Biochemist: The target is a polymerase nucleotidyl transferase domain-containing protein from the Bacteroidota/Chlorobiota group, and the binder is a nanobody.

Target sequence: MSTKDEILSQLQQVKPVLVSEYGLKRIGLFGSFARNEQNNESDIDIIIEIAEPNFSSFAGTLILLEKVLGKKVDLVRKHSKMRKSLVDRIEKEVIYV

Starting nanobody: QVQLQESGGGLVQPGGSLRLSCAASGLTSVIRTMGWFRQAPGKEREFVAMIRWRDGSTDYADSVKGRFTISRDNGKNTVYLQMDSLKPEDTAVYYCAAAATINYGDVSEGSYDSWGQGTQVTVSS

In silico complex, binder last:
């Protein structure tokens, strides 16, 4: 089972590729893995911000993250009109790399 | 890229029903969220319903809860919006939208990056 620290290390390693290929600005881990509450069935919760949002950039990011992490990823995008309750929940636990 | 095509719009009397369809083509394997929005003349586009692709869970705008049902066809990249008990206030152009990201109750159009061309629904006596 992947640990929080292993996932954070993998995100740090892949971040430059996501920046150059997909315009990534920020990437963070949240959810059960960030809280050390994951089990073998847990998906990895990742929040990102893309400089010029488009379907292909989010799709490419998702594909590469699942390949690198070897687990299903639940990808959330950060944007200015996000519901406040969601933003508050994520910001309480998110770990950016 | 993903292409979206809506169908099923039309003219219906108050209290009637319509079923909208949205067919997705292209890079459909990465779709994680699909939804419906609508825009009445002179108004901003507003959220109607969404479905999360992998677990089938749904969310609805308060104005349509109990009257509209979003669903999907497994094996065909199609989502549906069953609209029952239609009211004149439901008159709008209905747009299908898709994203490669998951929306945890976020109803903002900013969470979607692919949009269809829209289909007109008119509810009139």
């Amino acid at each position: 089972m992947s640990t929080k620290d292993e996932i954070l290390s993998q995100l740090q390693q892949v971040k430059p590729v996501l920046v150059s290929e997909y315009g990534l600005k920020r990437i963070g881990l949240f959810g059960s893995f960030a809280r050390n509450e994951q089990n073998n069935e847990s998906d990895i919760d990742i929040i990102i911000e893309i400089a010029e949002p488009n379907f292909s950039s989010f799709a490419g990011t998702l594909i590469l993250l699942e390949k690198v992490l070897g687990k299903k990823v639940d990808l959330v995008r950060k944007h200015s009109k996000m519901r406040k309750s969601l933003v508050d929940r994520i910001e309480k636990e998110v770990i950016y790399v | 890229q993903v292409q979206l095509q809506e169908s099923g719009g039309g003219l219906v009397q108050p209290g009637g029903s319509l079923r909208l369809s949205c067919a997705a083509s292209g890079l459909t394997s990465v779709i994680r969220t699909m939804g419906w929005f609508r825009q009445a003349p002179g108004k901003e586009r507003e959220f109607v319903a969404m479905i999360r692709w992998r677990d089938g869970s749904t969310d609805y705008a308060d104005s349509v809860k109990g009257r509209f049902t979003i669903s999907r066809d497994n094996g065909k990249n199609t989502v549906y919006l069953q609209m029952d008990s239609l009211k004149p206030e439901d008159t709008a152009v209905y747009y299908c939208a898709a994203a490669a990201t998951i929306n945890y109750g976020d109803v903002s159009e900013g969470s979607y990056d692919s949009w269809g061309q829209g289909t007109q629904v008119t509810v009139s006596s």

How does it sit?

Structural biologist: All structures and binding effects here are computed, so experiments could tell a different story. Numbering is sequential along each chain. The binder's CDR3 runs from the target's Phe55 and Phe58 along its Asp74 to Arg77 strand and reaches its His79 loop. CDR1 meets a helix, and CDR2 lies beside target Asp74.

Biochemist: Mutations are always in the binder, and their contact partners in the target. Take p.Arg54Asn with p.Ser108Ala. CDR2's Arg54 pairs with Asp74, bonds to the Val73 backbone and lies against like-charged Lys72; CDR3's Ser108 grazes His79 and Lys81. Is affinity likely to rise or fall?

Structural biologist: Likely neither; predicted affinity holds, and the start remains the running best. The asparagine only brushes Asp74, and the alanine Lys81. Relief of charge repulsion may offset the lost bonds.

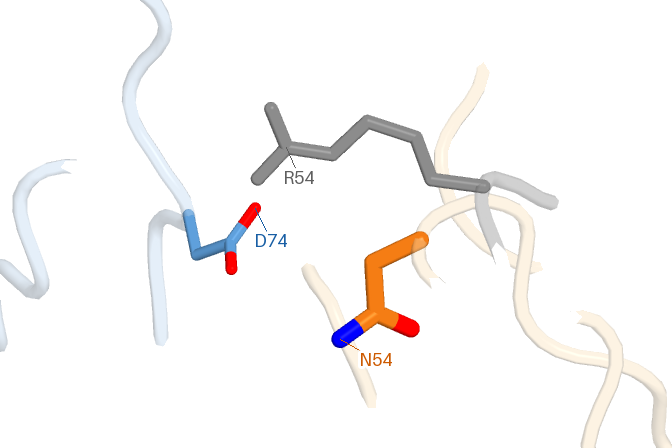
Close-up of p.Arg54Asn by target Asp74, old binder laid onto the new pose, with the old side chain gray, the new orange and the target blue. In every panel, a dashed line is a polar contact in that particular model; the text counts only contacts that most of the models share.

Biochemist: Is binding diminished by p.Arg54Lys with p.Ala99Asn? Ala99, in CDR3, skims Phe55 and Arg77.

Structural biologist: Yes, predicted binding is diminished. The lysine pairs with Asp43 and Asp74, and the asparagine skims Phe55, but binder Thr101 and Ser111 lose hydrogen bonds to target Arg77. Either mutation could be responsible.

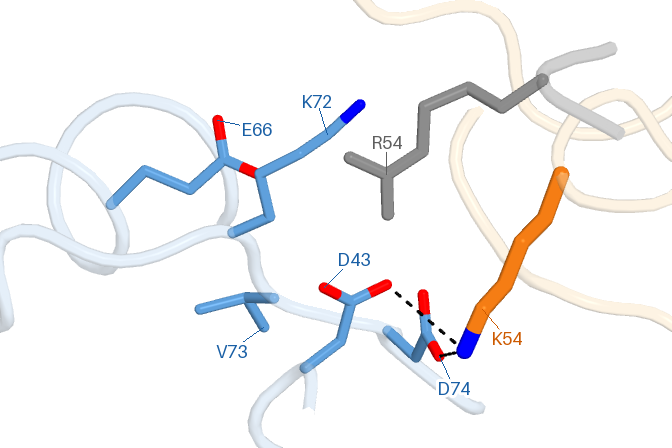
Mutation p.Arg54Lys with target Asp43, Lys72 and Asp74.

Biochemist: CDR3's Ser111 hydrogen-bonds to His79 and, through its backbone, to Arg77. True or false: p.Ser111Trp makes a weaker binder.

Structural biologist: True, it is predicted to be weaker. Tryptophan rests on His79 without those bonds, suggesting that bulk is a poor substitute for a compact polar fit.

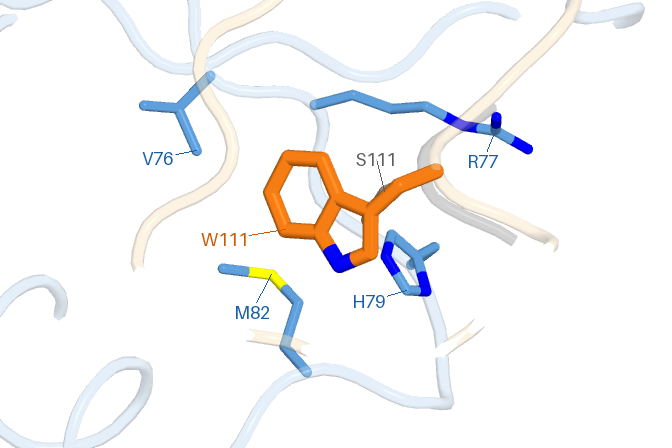
Mutation p.Ser111Trp with target Arg77 and His79.

Biochemist: In CDR3, the Gly105 backbone bonds to Arg83, while Asp113 pairs with Arg77 and touches target Asn54, Phe55 and Phe58. Does a mutant with p.Arg54Asp, p.Gly105Asn and p.Asp113Tyr hold on more tightly?

Structural biologist: Seemingly not; its modelled grip loosens. Asn105 lies against Arg83 and Tyr113 against Phe55, but the Arg77 salt bridge is gone, and binder Asp54 faces the target's negative Asp74. Both charge changes plausibly hurt.

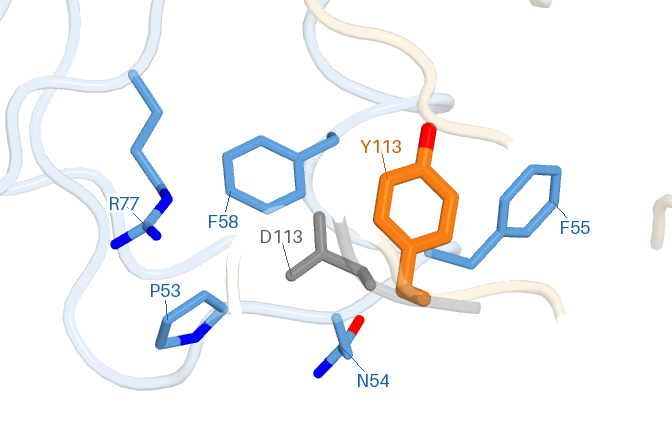
Mutation p.Asp113Tyr with target Phe55, Phe58 and Arg77.

Biochemist: How does p.Asp113Glu, which keeps the charge facing Arg77, look for binding?

Structural biologist: Poor; predicted binding deteriorates. Glutamate keeps the salt bridge and packing, yet binder Thr101 and Ser111 lose their bonds to Arg77. The extra length probably disturbs that network.

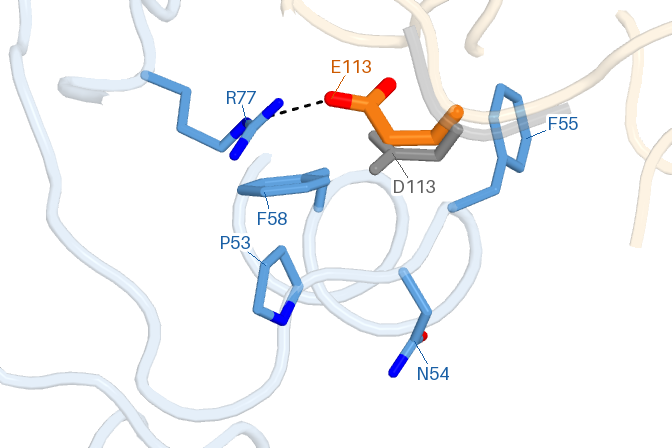
Mutation p.Asp113Glu with target Phe55, Phe58 and Arg77.

Biochemist: CDR3's Ile102 rests on Asp74 and bonds backbone to backbone with Leu75. Is p.Ile102Phe likely to gain or lose affinity?

Structural biologist: It is predicted to lose a great deal. Those contacts persist, but binder Ala100 leaves target Ala59, and the Arg77 hydrogen bonds from Thr101 and Ser111 go again. Accommodating the ring may displace the loop.

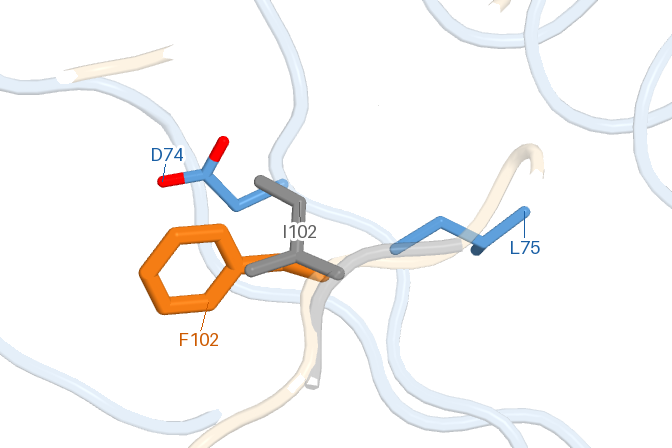
Mutation p.Ile102Phe with target Asp74 and Leu75.

Biochemist: CDR1's Arg32 touches Leu62 and pairs with Glu66. In CDR3, Ala100 nestles against Phe55, Phe58 and Ala59, and Asp106 bonds to His79 and touches Met82. Is binding diminished by p.Arg32His, p.Ala100Gly and p.Asp106Tyr together?

Structural biologist: Yes, greatly, in the prediction. The mutant cannot be placed reliably, so there are no new contacts to interpret. Removing charges and a packing methyl group together may be too much.

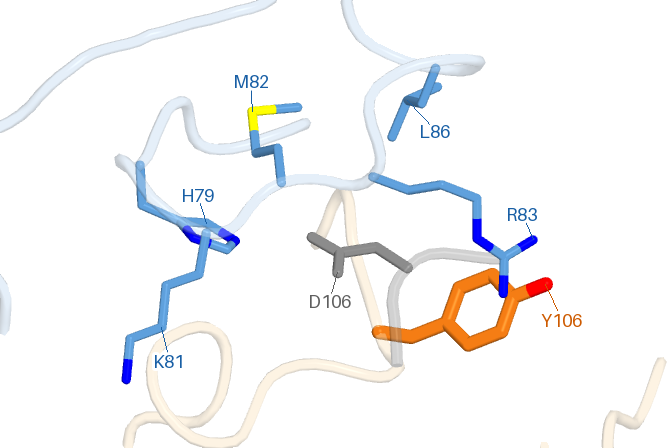
Mutation p.Asp106Tyr, laid onto the earlier design's pose, with target His79, Met82 and Arg83.

Biochemist: Back to Ser108, lightly touching His79 and Lys81. True or false: p.Ser108Asp weakens binding.

Structural biologist: False, predicted binding strengthens, and this becomes the running best. Aspartate lies against Lys81 and forms a salt bridge with it, apparently outweighing contacts lost by binder Tyr104 and Gly105.

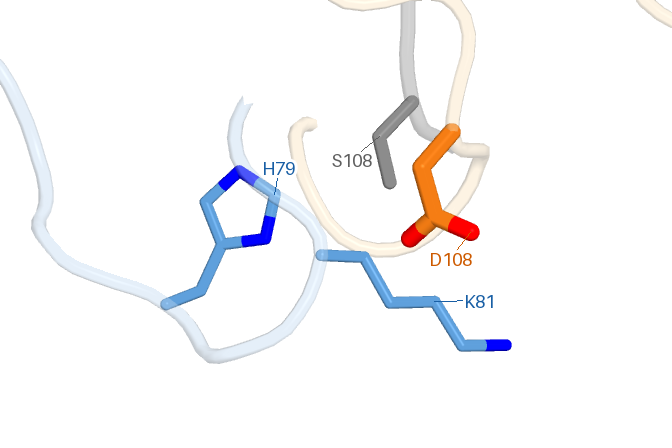
Mutation p.Ser108Asp with target His79 and Lys81.

Biochemist: On that background, take p.Val30Ser, p.Gly110Pro and p.Asp113Phe. CDR1's Val30 touches Phe55, Ala59 and Ile63; in CDR3, the Gly110 backbone and Asp113 both engage Arg77. Does this mutant hold on more tightly?

Structural biologist: Seemingly not; its computed grip loosens. Ser30 keeps only Ala59, Pro110 makes no lasting contact, and Phe113 just brushes Phe55. Proline lacks a backbone NH and phenylalanine a charge, so poorer engagement of Arg77 is plausible, although binder Asp108 now pairs with it.

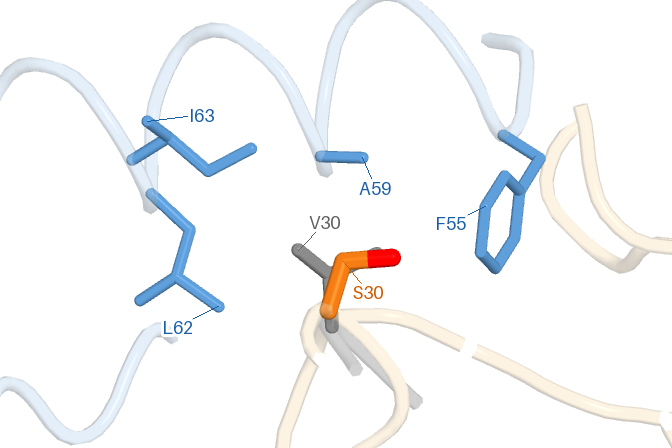
Mutation p.Val30Ser with target Phe55, Ala59 and Ile63.

Biochemist: How do p.Arg32Tyr, p.Gly105Ser and p.Gly110Arg look together? Arg32 pairs with Glu66, Gly105 now only grazes Arg83, and Gly110 bonds to Arg77.

Structural biologist: Very poor; predicted binding deteriorates sharply, and no dependable arrangement emerges. Removing the partner of Glu66 and adding positive charge near Arg77 could both contribute.

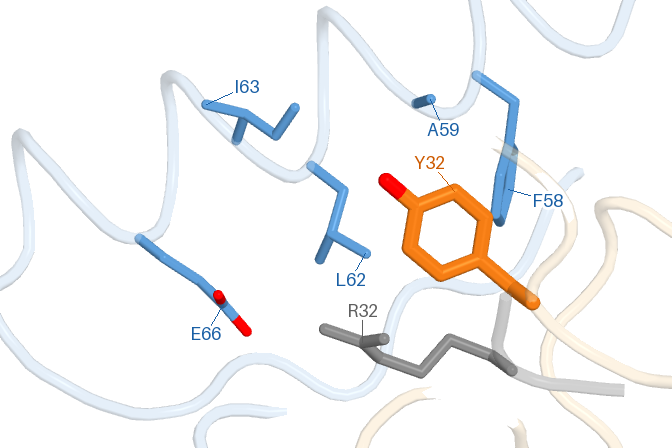
Mutation p.Arg32Tyr with target Leu62 and Glu66.

Biochemist: CDR3's Tyr104 lies against Val76 and Leu86. Is p.Tyr104Ser likely to gain or lose affinity?

Structural biologist: A large loss is expected. Serine makes no stable contact, and binder Asp106 loses its bond to target His79. Serine is probably too small and polar to cover this hydrophobic patch.

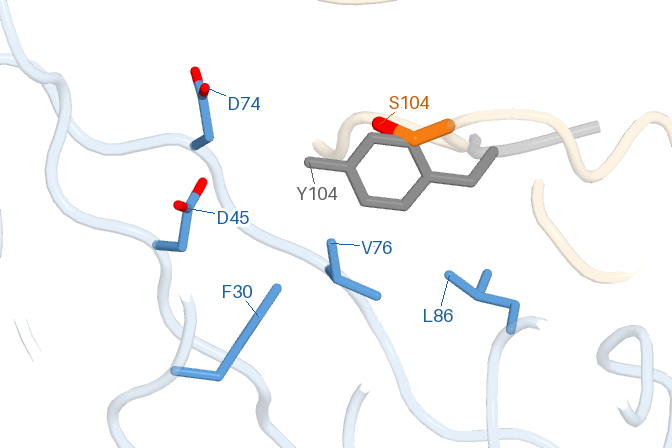
Mutation p.Tyr104Ser with target Val76 and Leu86.

Biochemist: Is binding diminished by p.Ala100Asp, where alanine meets Phe55, Phe58 and Ala59?

Structural biologist: Yes, predicted binding is severely diminished, with no trustworthy placement. Burying a charge among those nonpolar side chains is probably costly.

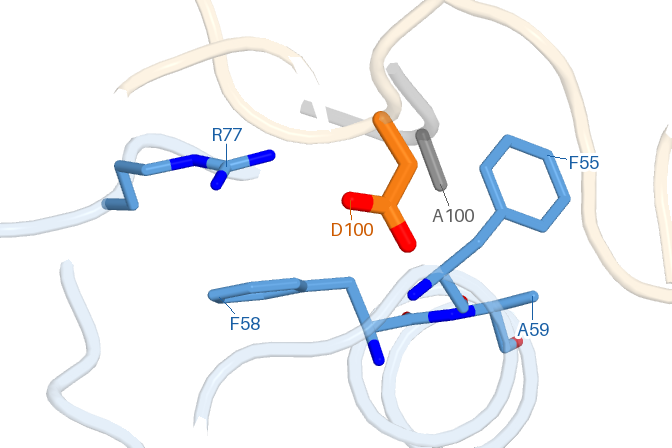
Mutation p.Ala100Asp, laid onto the earlier design's pose, with target Phe55, Phe58 and Ala59.

Biochemist: Ser111 still bonds to Arg77 and His79. True or false: p.Ser111Asp makes a weaker binder.

Structural biologist: True, far weaker as modelled. Aspartate keeps the His79 bond and forms a salt bridge with Arg77, but binder Thr101 and Gly110 lose their Arg77 bonds, and Asp108 its bridge to Lys81. The new pairing seems to disrupt more than it adds.

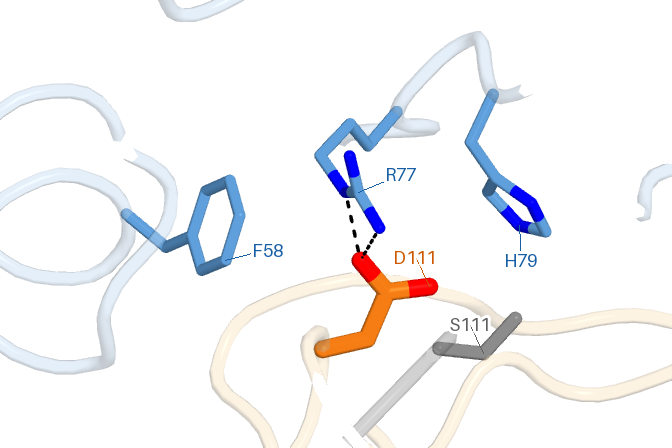
Mutation p.Ser111Asp with target Arg77 and His79.

Biochemist: Consider p.Val30Ser, p.Ala100Pro and p.Gly110Glu. Val30 and Ala100 share the Phe55 and Ala59 surface, and Gly110 bonds to Arg77. Does this mutant hold on more tightly?

Structural biologist: Seemingly yes; its predicted grip tightens, making it the running best. Ser30 touches Phe55 and Ala59, and Pro100 keeps alanine's contacts. Glu110 retains the backbone bond, adds a hydrogen bond to His79 and reaches Lys81, though binder Asp108 loses its salt bridge. Proline may stiffen the loop while glutamate suits the basic surroundings, but their contributions cannot be separated.

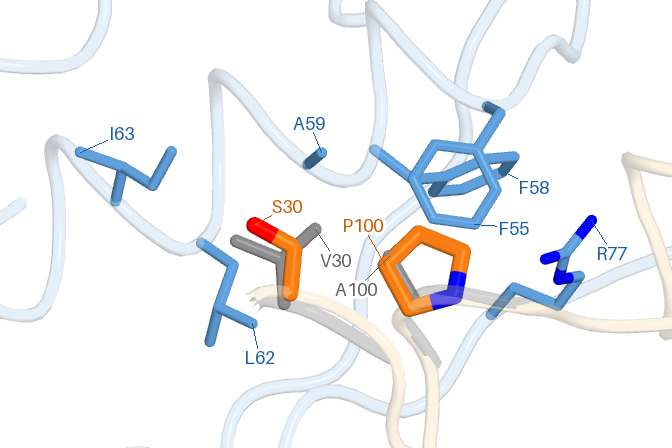
Mutations p.Ala100Pro and p.Val30Ser with target Phe55, Phe58 and Ala59.

Biochemist: From there, how does p.Arg54Asn with p.Asn103Asp look? Arg54 now pairs with Asp43 and Asp74 and touches Lys72; CDR3's Asn103 has no consistent partner.

Structural biologist: Promising: predicted binding improves, and this becomes the running best. Binder Asn54 hydrogen-bonds to Asp74, and binder Asp106 gains contacts with Met82 and the Arg83 backbone. Asp103 remains unpartnered. Since p.Arg54Asn appeared earlier in a neutral mutant, the added negative charge or the changed background may matter.

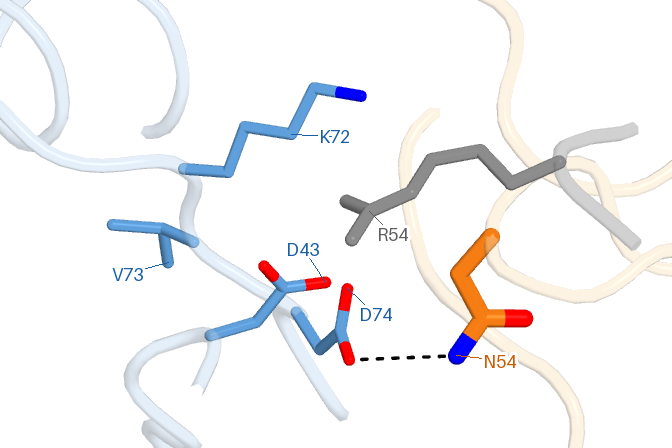
Mutation p.Arg54Asn with target Asp43, Lys72 and Asp74.

Biochemist: CDR3's Thr101 touches Phe58 and Leu75 and bonds to Arg77; Ser111 bonds to His79. Is p.Thr101Tyr with p.Ser111Gln likely to gain or lose affinity?

Structural biologist: It is expected to lose heavily. Tyrosine keeps threonine's contacts, and glutamine bonds to Arg77 and touches His79, but target Asp74 loses its bond from binder Asn54 and its packing with Ile102. The larger side chains may push the interface out of register.

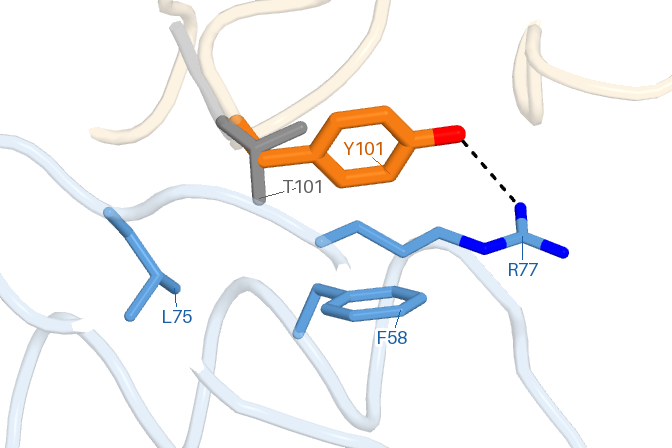
Mutation p.Thr101Tyr with target Phe58, Leu75 and Arg77.

Biochemist: Is binding diminished by p.Gly105Asp, p.Glu110Met and p.Ser111Ala? Gly105 again bonds to Arg83, Glu110 to Arg77 and His79, and Ser111 to His79.

Structural biologist: Yes, the computed drop is large. Asp105 meets His79 and Lys81, while Met110 and Ala111 merely skim Phe58. Without those polar side chains, the loop probably loses its anchoring at His79.

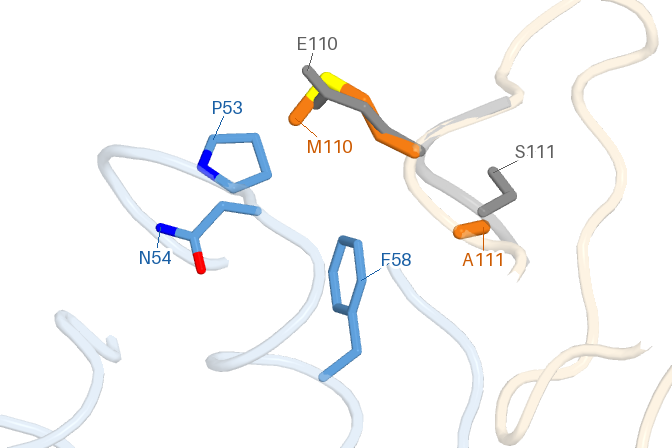
Mutations p.Glu110Met and p.Ser111Ala with target Pro53, Asn54 and Phe58, old binder laid onto the new pose.

Biochemist: Tyr104 covers Val76 and Leu86, and its backbone now bonds to Arg83. True or false: p.Tyr104Leu weakens binding.

Structural biologist: False; predicted binding barely shifts, and the running best keeps tyrosine. Leucine covers the same patch. Set beside the serine result, this suggests that hydrophobic bulk matters more than the ring or hydroxyl.

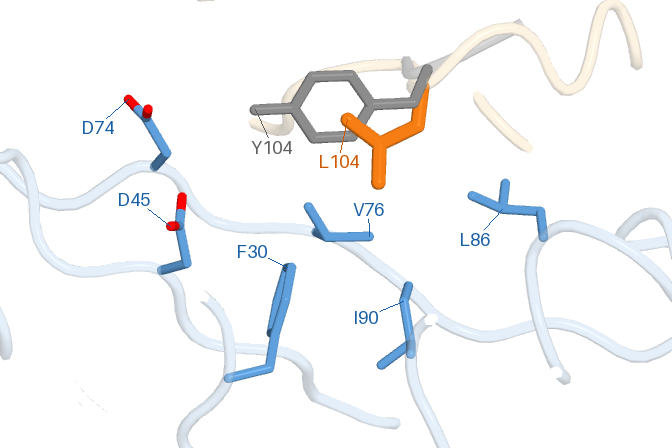
Mutation p.Tyr104Leu with target Val76 and Leu86.

Biochemist: Glu110 engages Arg77, His79 and Lys81, while CDR3's Tyr112 only grazes Arg77. Does a mutant with p.Glu110Ala and p.Tyr112Arg hold on more tightly?

Structural biologist: Seemingly not; its modelled grip loosens greatly, and the binder shifts position. Ala110 meets Phe55 and Phe58, and Arg112 skims target Glu52 through Phe55. Removing an acid and adding a base near Arg77 may disfavor the original arrangement.

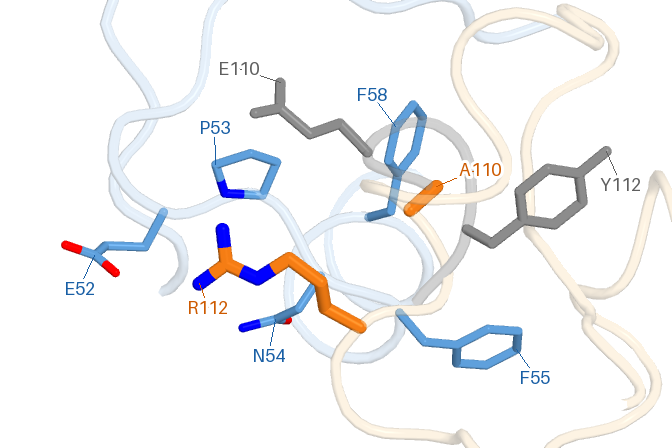
Mutations p.Glu110Ala and p.Tyr112Arg with target Glu52, Phe55 and Phe58, old binder laid onto the new pose.

Biochemist: Which design comes out best overall?

Structural biologist: The one carrying p.Val30Ser, p.Arg54Asn, p.Ala100Pro, p.Asn103Asp, p.Ser108Asp and p.Gly110Glu. It is predicted to bind far better than the start, with a confidently modelled interface.

Final sequence: QVQLQESGGGLVQPGGSLRLSCAASGLTSSIRTMGWFRQAPGKEREFVAMIRWNDGSTDYADSVKGRFTISRDNGKNTVYLQMDSLKPEDTAVYYCAAAPTIDYGDVDEESYDSWGQGTQVTVSS

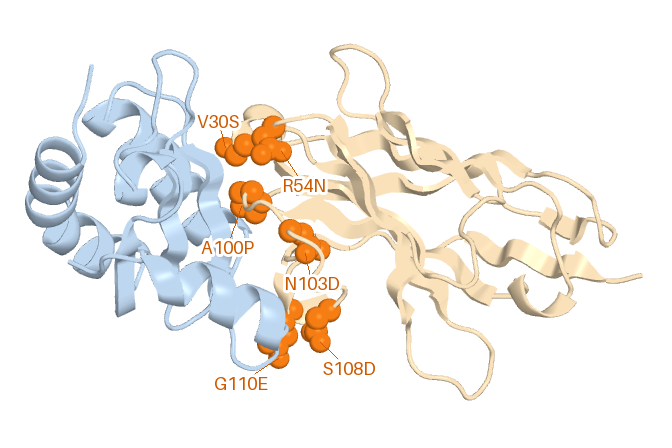
The whole final complex, target pale blue and binder pale orange, with side chains that differ from the start as orange spheres.

Biochemist: So what does this target want from a binder?

Structural biologist: The predictions favor a CDR3 that combines hydrophobic fit with a precise polar network. Binder position 100 suits a compact nonpolar residue, alanine or proline, against target Phe55, Phe58 and Ala59. Position 104 needs hydrophobic bulk, tyrosine or leucine, over target Val76 and Leu86. Between them, binder Thr101 and Ile102 fit along the target's strand.

Around target Arg77, His79 and Lys81, they favor the binder's Asp106, Asp108, Glu110 and Asp113, with a small neutral serine at 111. Among the gains, only Asp108 is isolated by a single mutation. Outside CDR3, binder Arg32 keeps its pairing with target Glu66, and position 54 can meet target Asp74 with arginine or asparagine.

The predictions argue against an acid at 100, aromatic bulk at 102 or 111, a small polar residue at 104, and even a slightly longer acid at 113. Nor does negative charge help everywhere near the basic surface: aspartate at 111 gains a salt bridge yet fares far worse, apparently because it unsettles the hydrogen bonds around target Arg77.